A minibinder against a Gordonia F420-dependent oxidoreductase

The target is a PPOX class F420-dependent oxidoreductase from Gordonia, or possibly one domain of it: MSEPTLSDPAIRDFLTSGTKTGHLGYTAADGRPLVVPVWFVLDGDRIAFNTGATTAKGRALLRDSRVVMAVDLPEPPFGFVQVQGIARVTDDLDEVRRIATMCGARYMGAERAEEFGARNGVTGELGIWIEPSKVIASLDVTA

The starting design is a 71-residue minibinder: GFIEFDEEALEKMNDEEKLAYALEIVDFYEKKIAKLGGYDNLSEEEGDIYIRALIAYSKKSDKLLDEKKAR

Backbone model:
């Protein structure tokens, strides 16, 4: 039996359907576990999102790249996917804008994608990819 | 004190040296941040140097991990 991956079509469909946010887990500077919702997309076999470089979250991710993301469906069948991995950073403004545009398209619609790309694809913003190391999926918790 | 990037030295460094260099700058400013009571209390110039060092640290750490896995 093979382990779940982000290449699995059912997992990809779960992660990309609707506007479910990713609950990003990371380690604060003092070692505390913290969790916040973020907009995300799939970029190939990686999760991608933006964050500000100077924010407490951004600095924490740059210092300690270990992350987890949980995505859940808050209604029946209450499925979820958890992705454990390493945060990979880019400050290349073309890449940052591309990720921001994709997030804008997903969460606010195609007509506003470029607005969010321009808003969040600027100096001081980072693009983050989660390189997966382990995927846990339970797509039908109530079955 | 105050520390900034030595661009000429940086260009001559290999990846392990760059990682150690970035970490040295990161550690210096993290100590200063603790003394000052937070990142927001650095000067703009110092904040820019620190963020640049953090990004460099993150990228070199990733690159060296990738090279280790490619054995």
């Amino acid at each position: 039996m093979s382990e779940p991956t982000l290449s699995d079509p059912a997992i990809r469909d779960f992660l990309t359907s609707g506007t479910k946010t990713g609950h990003l887990g990371y380690t604060a500077a003092d070692g505390r576990p913290l969790v916040v919702p973020v907009w995300f997309v799939l970029d190939g076999d990686r999760i991608a999102f933006n964050t500000g470089a100077t924010t407490a979250k951004g600095r924490a991710l740059l210092r300690d790249s270990r992350v987890v993301m949980a995505v859940d469906l808050p209604e029946p069948p209450f499925g979820f996917v958890q992705v454990q991995g390493i945060a990979r950073v880019t400050d290349d403004l073309d890449e940052v804008r591309r990720i921001a545009t994709m997030c804008g398209a997903r969460y606010m619609g195609a007509e506003r994608a470029e607005e969010f790309g321009a808003r969040n694809g600027v100096t001081g913003e980072l693009g983050i990819w989660i390189e997966p190391s382990k995927v846990i999926a339970s797509l039908d918790v109530t079955a | 004190g105050f520390i900034e990037f030595d661009e000429e030295a940086l260009e001559k460094m290999n990846d392990e040296e760059k990682l150690a260099y970035a970490l040295e700058i990161v550690d210096f400013y993290e100590k200063k941040i603790a003394k000052l009571g937070g990142y927001d209390n650095l000067s703009e110039e110092e904040g820019d140097i620190y963020i640049r060092a953090l990004i460099a640290y993150s990228k070199k750490s990733d690159k060296l991990l990738d090279e280790k896995k490619a054995r």

All structures here are predicted, and every verdict on binding is computed from them rather than measured.

The binder's third helix lies across target Arg59, Leu62 and Arg63, which belong to a helix, and reaches the strand residues Arg88, Val89 and Leu126. Its second helix meets target Arg63, and its loop residue Tyr39 rests on target Thr54 and Arg59. Each mutant is compared with the parent sequence, the best design up to that point.

Mutant 1. Y39W, L54I and D66K alter the loop tyrosine, a helix 3 leucine lying on target Arg59, Leu62 and Arg63, and an aspartate paired with target Arg88. Predicted binding is far weaker than the parent's, and no reliable pose emerges. Lysine facing arginine may be repulsive, but the mutations cannot be judged separately.

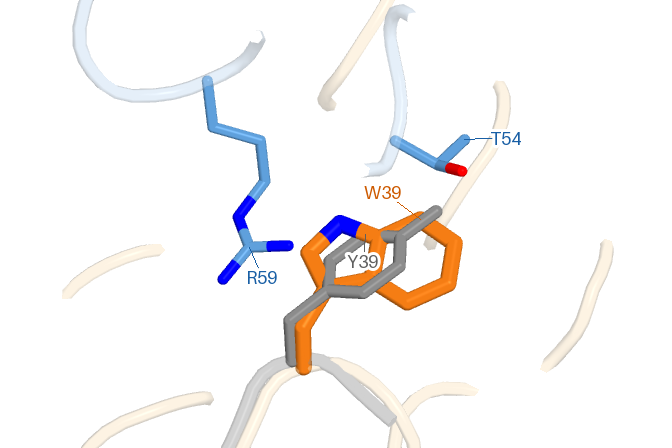
Y39W overlaid on the parent's pose near target Thr54 and Arg59, with the old side chain gray, the new one orange and target residues blue. Throughout, dashed lines are the polar contacts of just the one model drawn; the text follows the consensus of the predictions, so the two can differ.

Mutant 2. V26T changes a helix 2 valine touching target Arg63, and D66E lengthens the partner of target Arg88. The pair appears to impair modelled binding. Glu66 keeps the salt bridge, but Thr26 has no lasting contact, and binder Asp27, Glu30 and Tyr57 each lose an interaction with Arg63. Polar threonine may suit that arginine's aliphatic stem less well than valine.

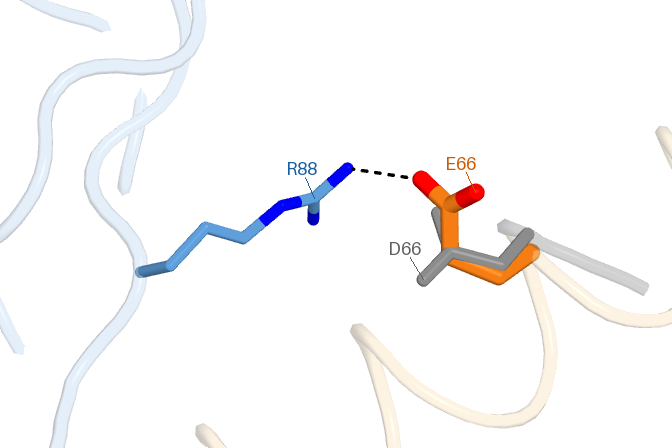
D66E beside target Arg88.

Mutant 3. I51F, L54G and I55V all fall in helix 3. Besides Leu54, they replace Ile51, which touches target Ala53, Thr54 and Arg59, and Ile55, which touches target Leu62, Asp91 and Leu126. The prediction is a much poorer binder. Phe51 shifts toward target Asp91, Gly124 and Leu126, Gly54 only grazes Leu62, and Val55 retains just Asp91. Packing on target Arg59 and Arg63 recedes, suggesting a hollowed interface.

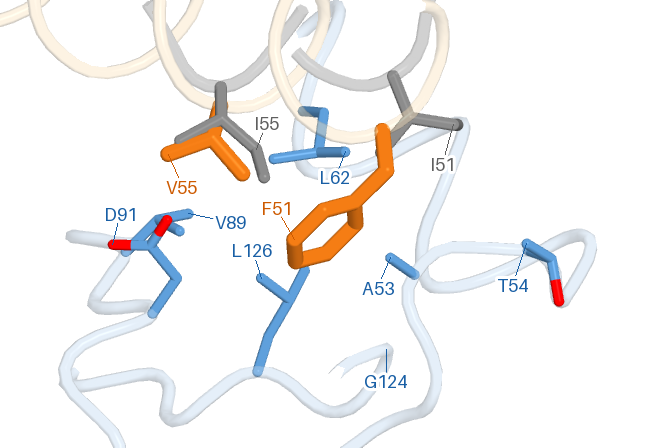
I51F and I55V among target Ala53, Thr54, Leu62, Val89, Asp91, Gly124 and Leu126.

Mutant 4. E30L removes a helix 2 salt bridge to target Arg63, while L54I and I55L exchange isomers over target Leu62. Computed binding falls far below the parent's, with no dependable placement. The lost charge, the altered branching or both could be responsible.

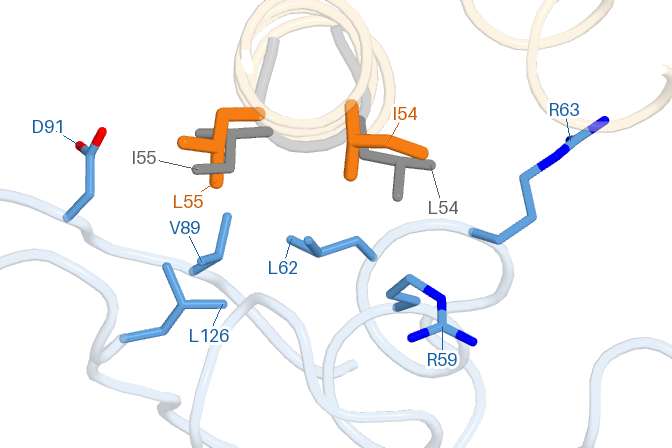
L54I and I55L overlaid on the parent's pose, with target Arg59, Leu62, Arg63, Val89, Asp91 and Leu126.

Mutant 5. L54N and I55R make polar the neighboring side chains that cover target Leu62. Together they are expected to impair binding severely. The complex cannot be modelled with confidence, plausibly because an amide and a charge are costly to bury against leucine.

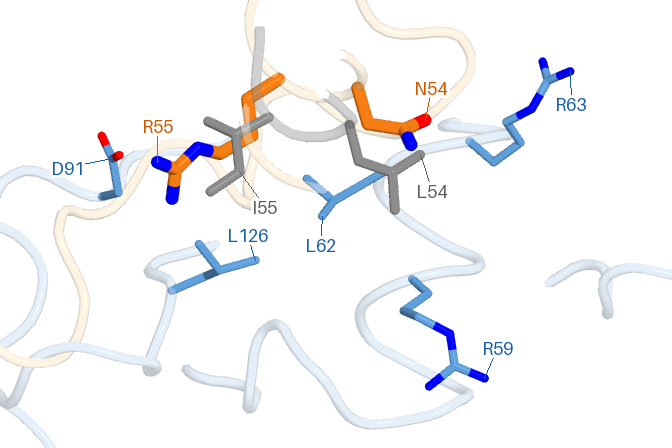
I55R and L54N overlaid on the parent's pose, with target Arg59, Leu62, Arg63, Asp91 and Leu126.

Mutant 6. E30W and S58W put tryptophans in place of the glutamate paired with target Arg63 and a helix 3 serine against target Leu62. This is probably a far worse binder, by prediction. No convincing pose is found; an indole may overfill the serine's space, although the acid is lost too.

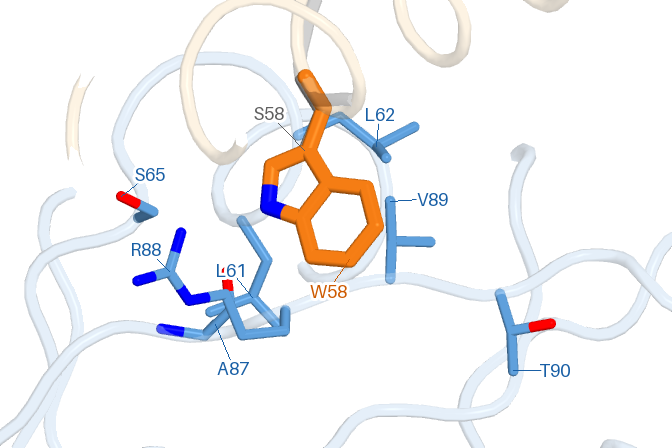
S58W overlaid on the parent's pose, with target Leu61, Leu62, Ser65 and Ala87 through Thr90.

Mutant 7. I55V shortens the isoleucine spanning target Leu62, Asp91 and Leu126, and K69F removes a helix 3 positive charge near target Arg88. Modelled binding is much weaker than the parent's. Val55 reaches only Leu62, and Phe69 finds no stable partner. Since removing a like charge should not hurt electrostatically, the shorter reach of valine is the likelier cause.

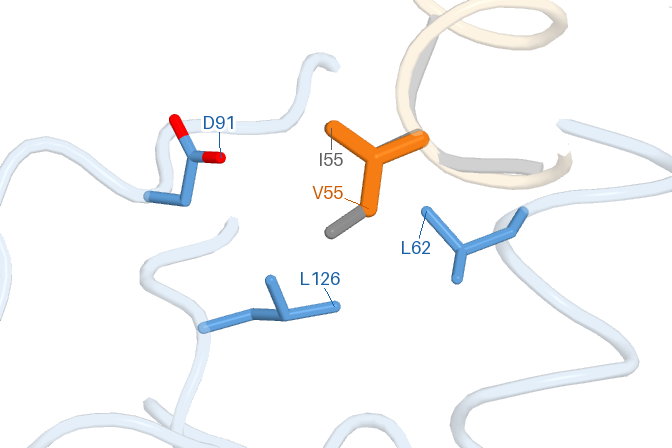
I55V with target Leu62, Asp91 and Leu126.

Mutant 8. Y50D replaces a helix 3 tyrosine that brushes target Arg59, and L54A trims the leucine lying on that arginine and on target Leu62 and Arg63. Predicted binding suffers greatly, and the pose is uncertain. An acid offered near Arg59 seemingly cannot make up for the lost nonpolar surface.

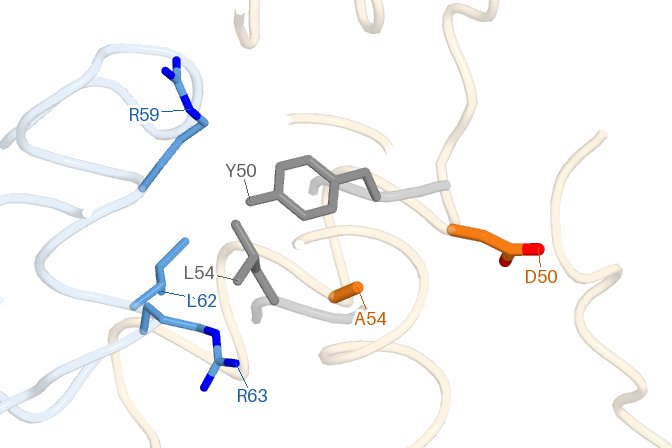
L54A and Y50D overlaid on the parent's pose, with target Arg59, Leu62 and Arg63.

Mutant 9. In helix 3, K60A removes a lysine with no regular target contact, and D62S replaces an aspartate salt-bridged to target Arg88. The calculation points to a better binder, and both mutations enter the parent sequence. Ala60 stays off the target. Ser62 still packs against Arg88 and forms a backbone hydrogen bond with it, while binder Leu65 gains contact with target Ile86. The smaller residue may allow a closer approach, though its share of the gain is untested.

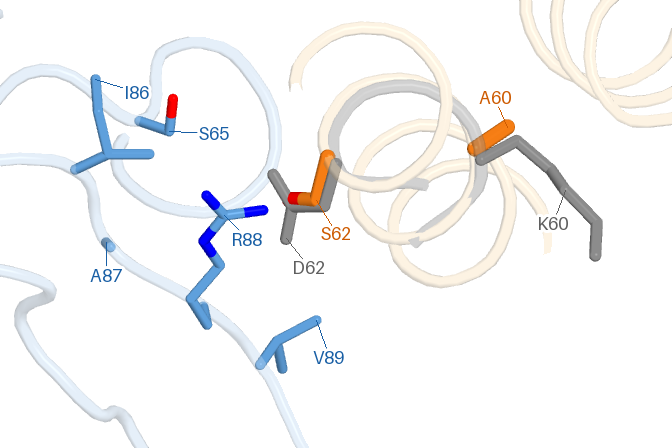
D62S and K60A, with target Ser65, Ile86, Ala87, Arg88 and Val89.

Mutant 10. L23I changes a helix 2 leucine at the fringe of target Arg63, and L54I rebranches the leucine on target Arg59, Leu62 and Arg63. Predicted binding is weaker than that of the new parent. Ile23 loses touch, and Ile54 keeps Leu62 and Arg63 but misses Arg59. Branching next to the backbone may fit this site less well.

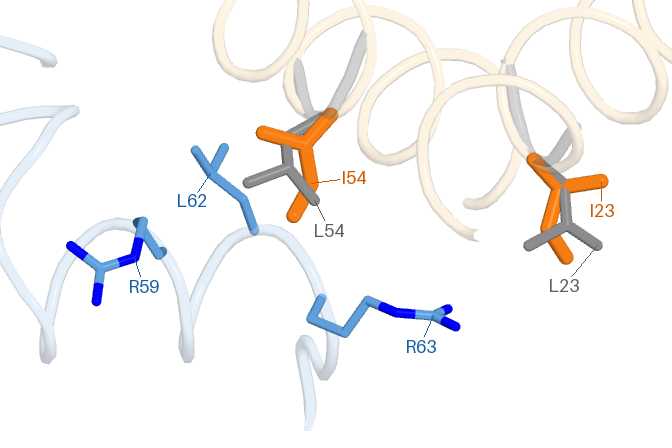
L54I and L23I beside target Arg59, Leu62 and Arg63.

Mutant 11. L23F enlarges that fringe leucine near target Arg63, and L65A shortens the helix 3 residue touching target Ile86. Modelled binding appears essentially unchanged, so the parent stands. Phe23 still only skims Arg63, and Ala65 leaves the target. Binder Asp27 loses its bridge to Arg63, and binder Lys59 its packing on target Val89, suggesting that these contacts are dispensable here.

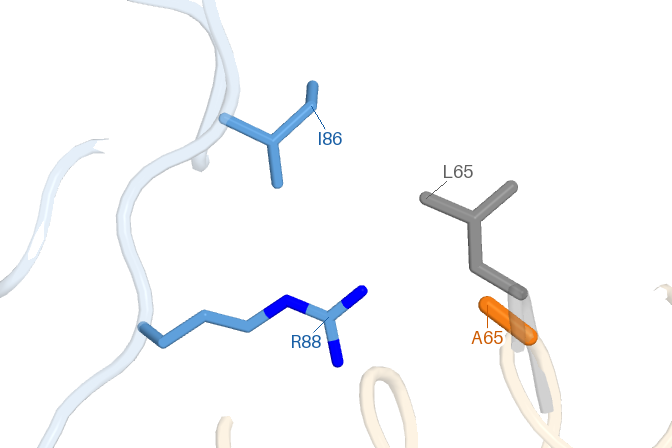
L65A near target Ile86 and Arg88.

Mutant 12. D27Y replaces a helix 2 acid paired with target Arg63, Y39F removes the hydroxyl from the ring on target Thr54 and Arg59, and I55M alters the residue over target Leu62, Asp91 and Leu126. A worse binder is predicted. Tyr27 hardly meets Arg63, Phe39 keeps its partners, and Met55 adds target Val89 as binder Lys59 loses it. These contacts do not clearly explain the decline.

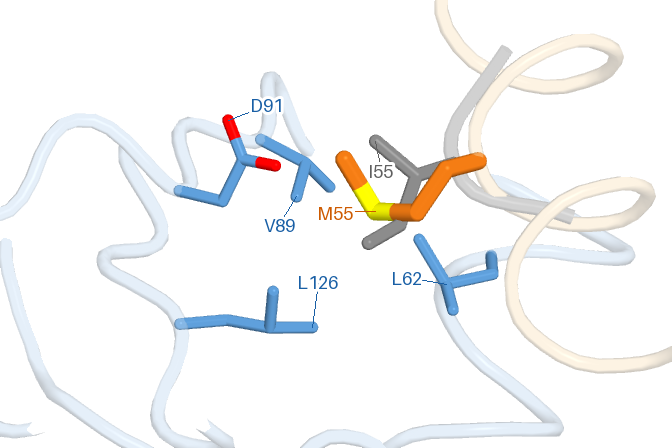
I55M among target Leu62, Val89, Asp91 and Leu126.

Mutant 13. Y39H, L54D and L65E put polar groups where the binder packs on target Thr54 and Arg59, on the helix around target Leu62, and on target Ile86. Computed binding is far weaker than the parent's, without a trustworthy pose. Despite the nearby arginines, Asp54 probably pays heavily for burial.

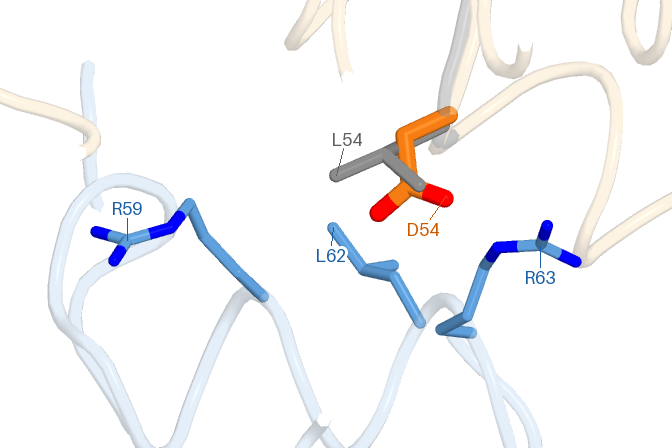
L54D overlaid on the parent's pose, with target Arg59, Leu62 and Arg63.

Mutant 14. Y50V and L54H change Tyr50, which now packs on target Arg59, and Leu54, which also covers target Leu62 and Arg63. The pair appears to impair predicted binding greatly. Val50 falls out of contact, His54 misses Arg63, and binder Glu30 switches its salt bridge from Arg63 to Arg59. The fit around both arginines seems disturbed.

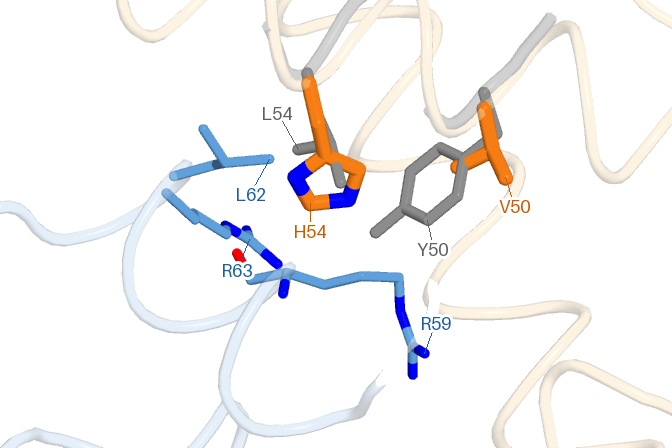
L54H and Y50V beside target Arg59, Leu62 and Arg63.

Mutant 15. L10F alters a helix 1 residue off the interface, D27E lengthens an acid paired with target Arg63, and L65A trims the leucine on target Ile86. This is predicted to be a better binder, and all three mutations join the parent sequence. Phe10 and Ala65 make no persistent target contact, Glu27 only brushes Arg63, and binder Glu30 loses packing there. The contacts do not account for the gain; an effect on the binder's own fold is possible.

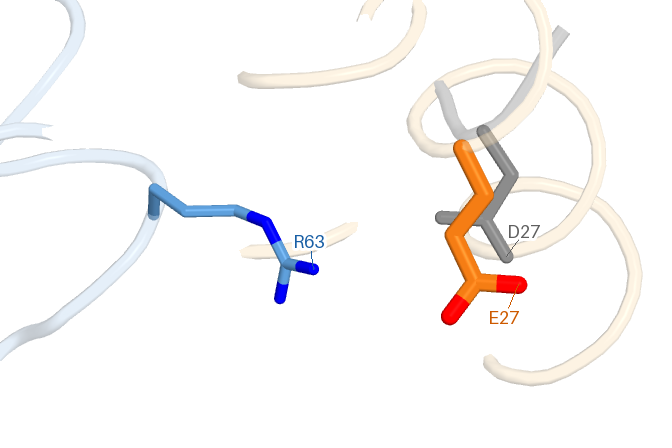
D27E beside target Arg63.

Mutant 16. In helix 3, Y57F removes a hydroxyl hydrogen-bonded to target Arg63, S58G strips the serine on target Leu62, and K63R changes a lysine with no settled contact. Modelled binding is far weaker than the parent's. Phe57 packs without the hydrogen bond, Gly58 just grazes target Leu62 and Val89, and the binder's new Arg63 stays unengaged. Binder Tyr39, Lys59 and Ser62 also lose interactions, so the missing hydroxyl and a helix-loosening glycine may both contribute.

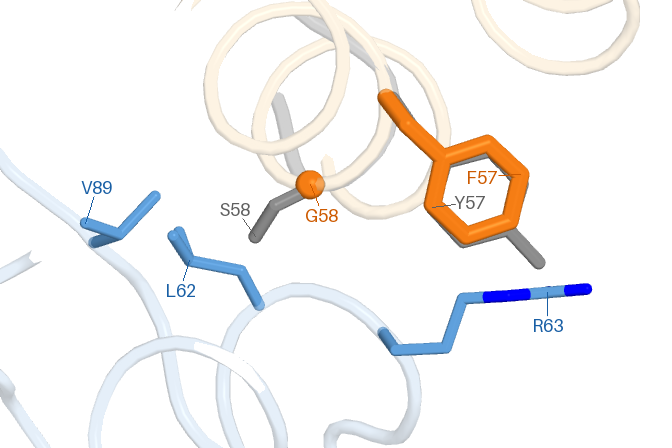
Y57F and S58G with target Leu62, Arg63 and Val89.

The best design is mutant 15, carrying L10F, D27E, K60A, D62S and L65A. It has a confidently modelled interface and is predicted to bind far better than the starting design: GFIEFDEEAFEKMNDEEKLAYALEIVEFYEKKIAKLGGYDNLSEEEGDIYIRALIAYSKASSKLADEKKAR

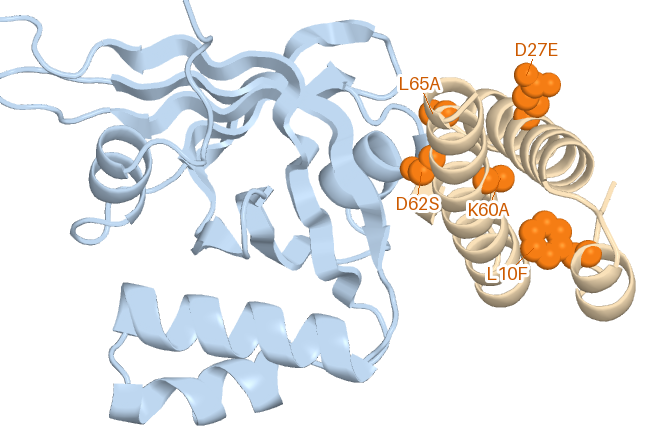
The final complex, with the target pale blue, the binder pale orange and side chains that differ from the start as orange spheres.

The predictions favor a closely fitted nonpolar center, with binder Leu54 across target Arg59, Leu62 and Arg63, Ile55 reaching target Leu62 and Leu126, and the small Ser58 alongside. Binder Tyr39, Tyr50 and Ile51 cover target Arg59, while Val26, the acidic Glu30 and the hydrogen-bonding Tyr57 surround target Arg63. Along the strand, the models favor a small hydrogen-bonding Ser62 and an acid at binder position 66 for target Arg88, with binder Lys59 pairing with target Asp91. Binder Leu65 and the salt bridge from binder position 27 appear expendable.

The changes to avoid are polar, smaller or rebranched residues at binder positions 54 and 55, and glycine or tryptophan at 58. Every mutant carrying one is predicted to bind worse, although each has other mutations that may share the blame.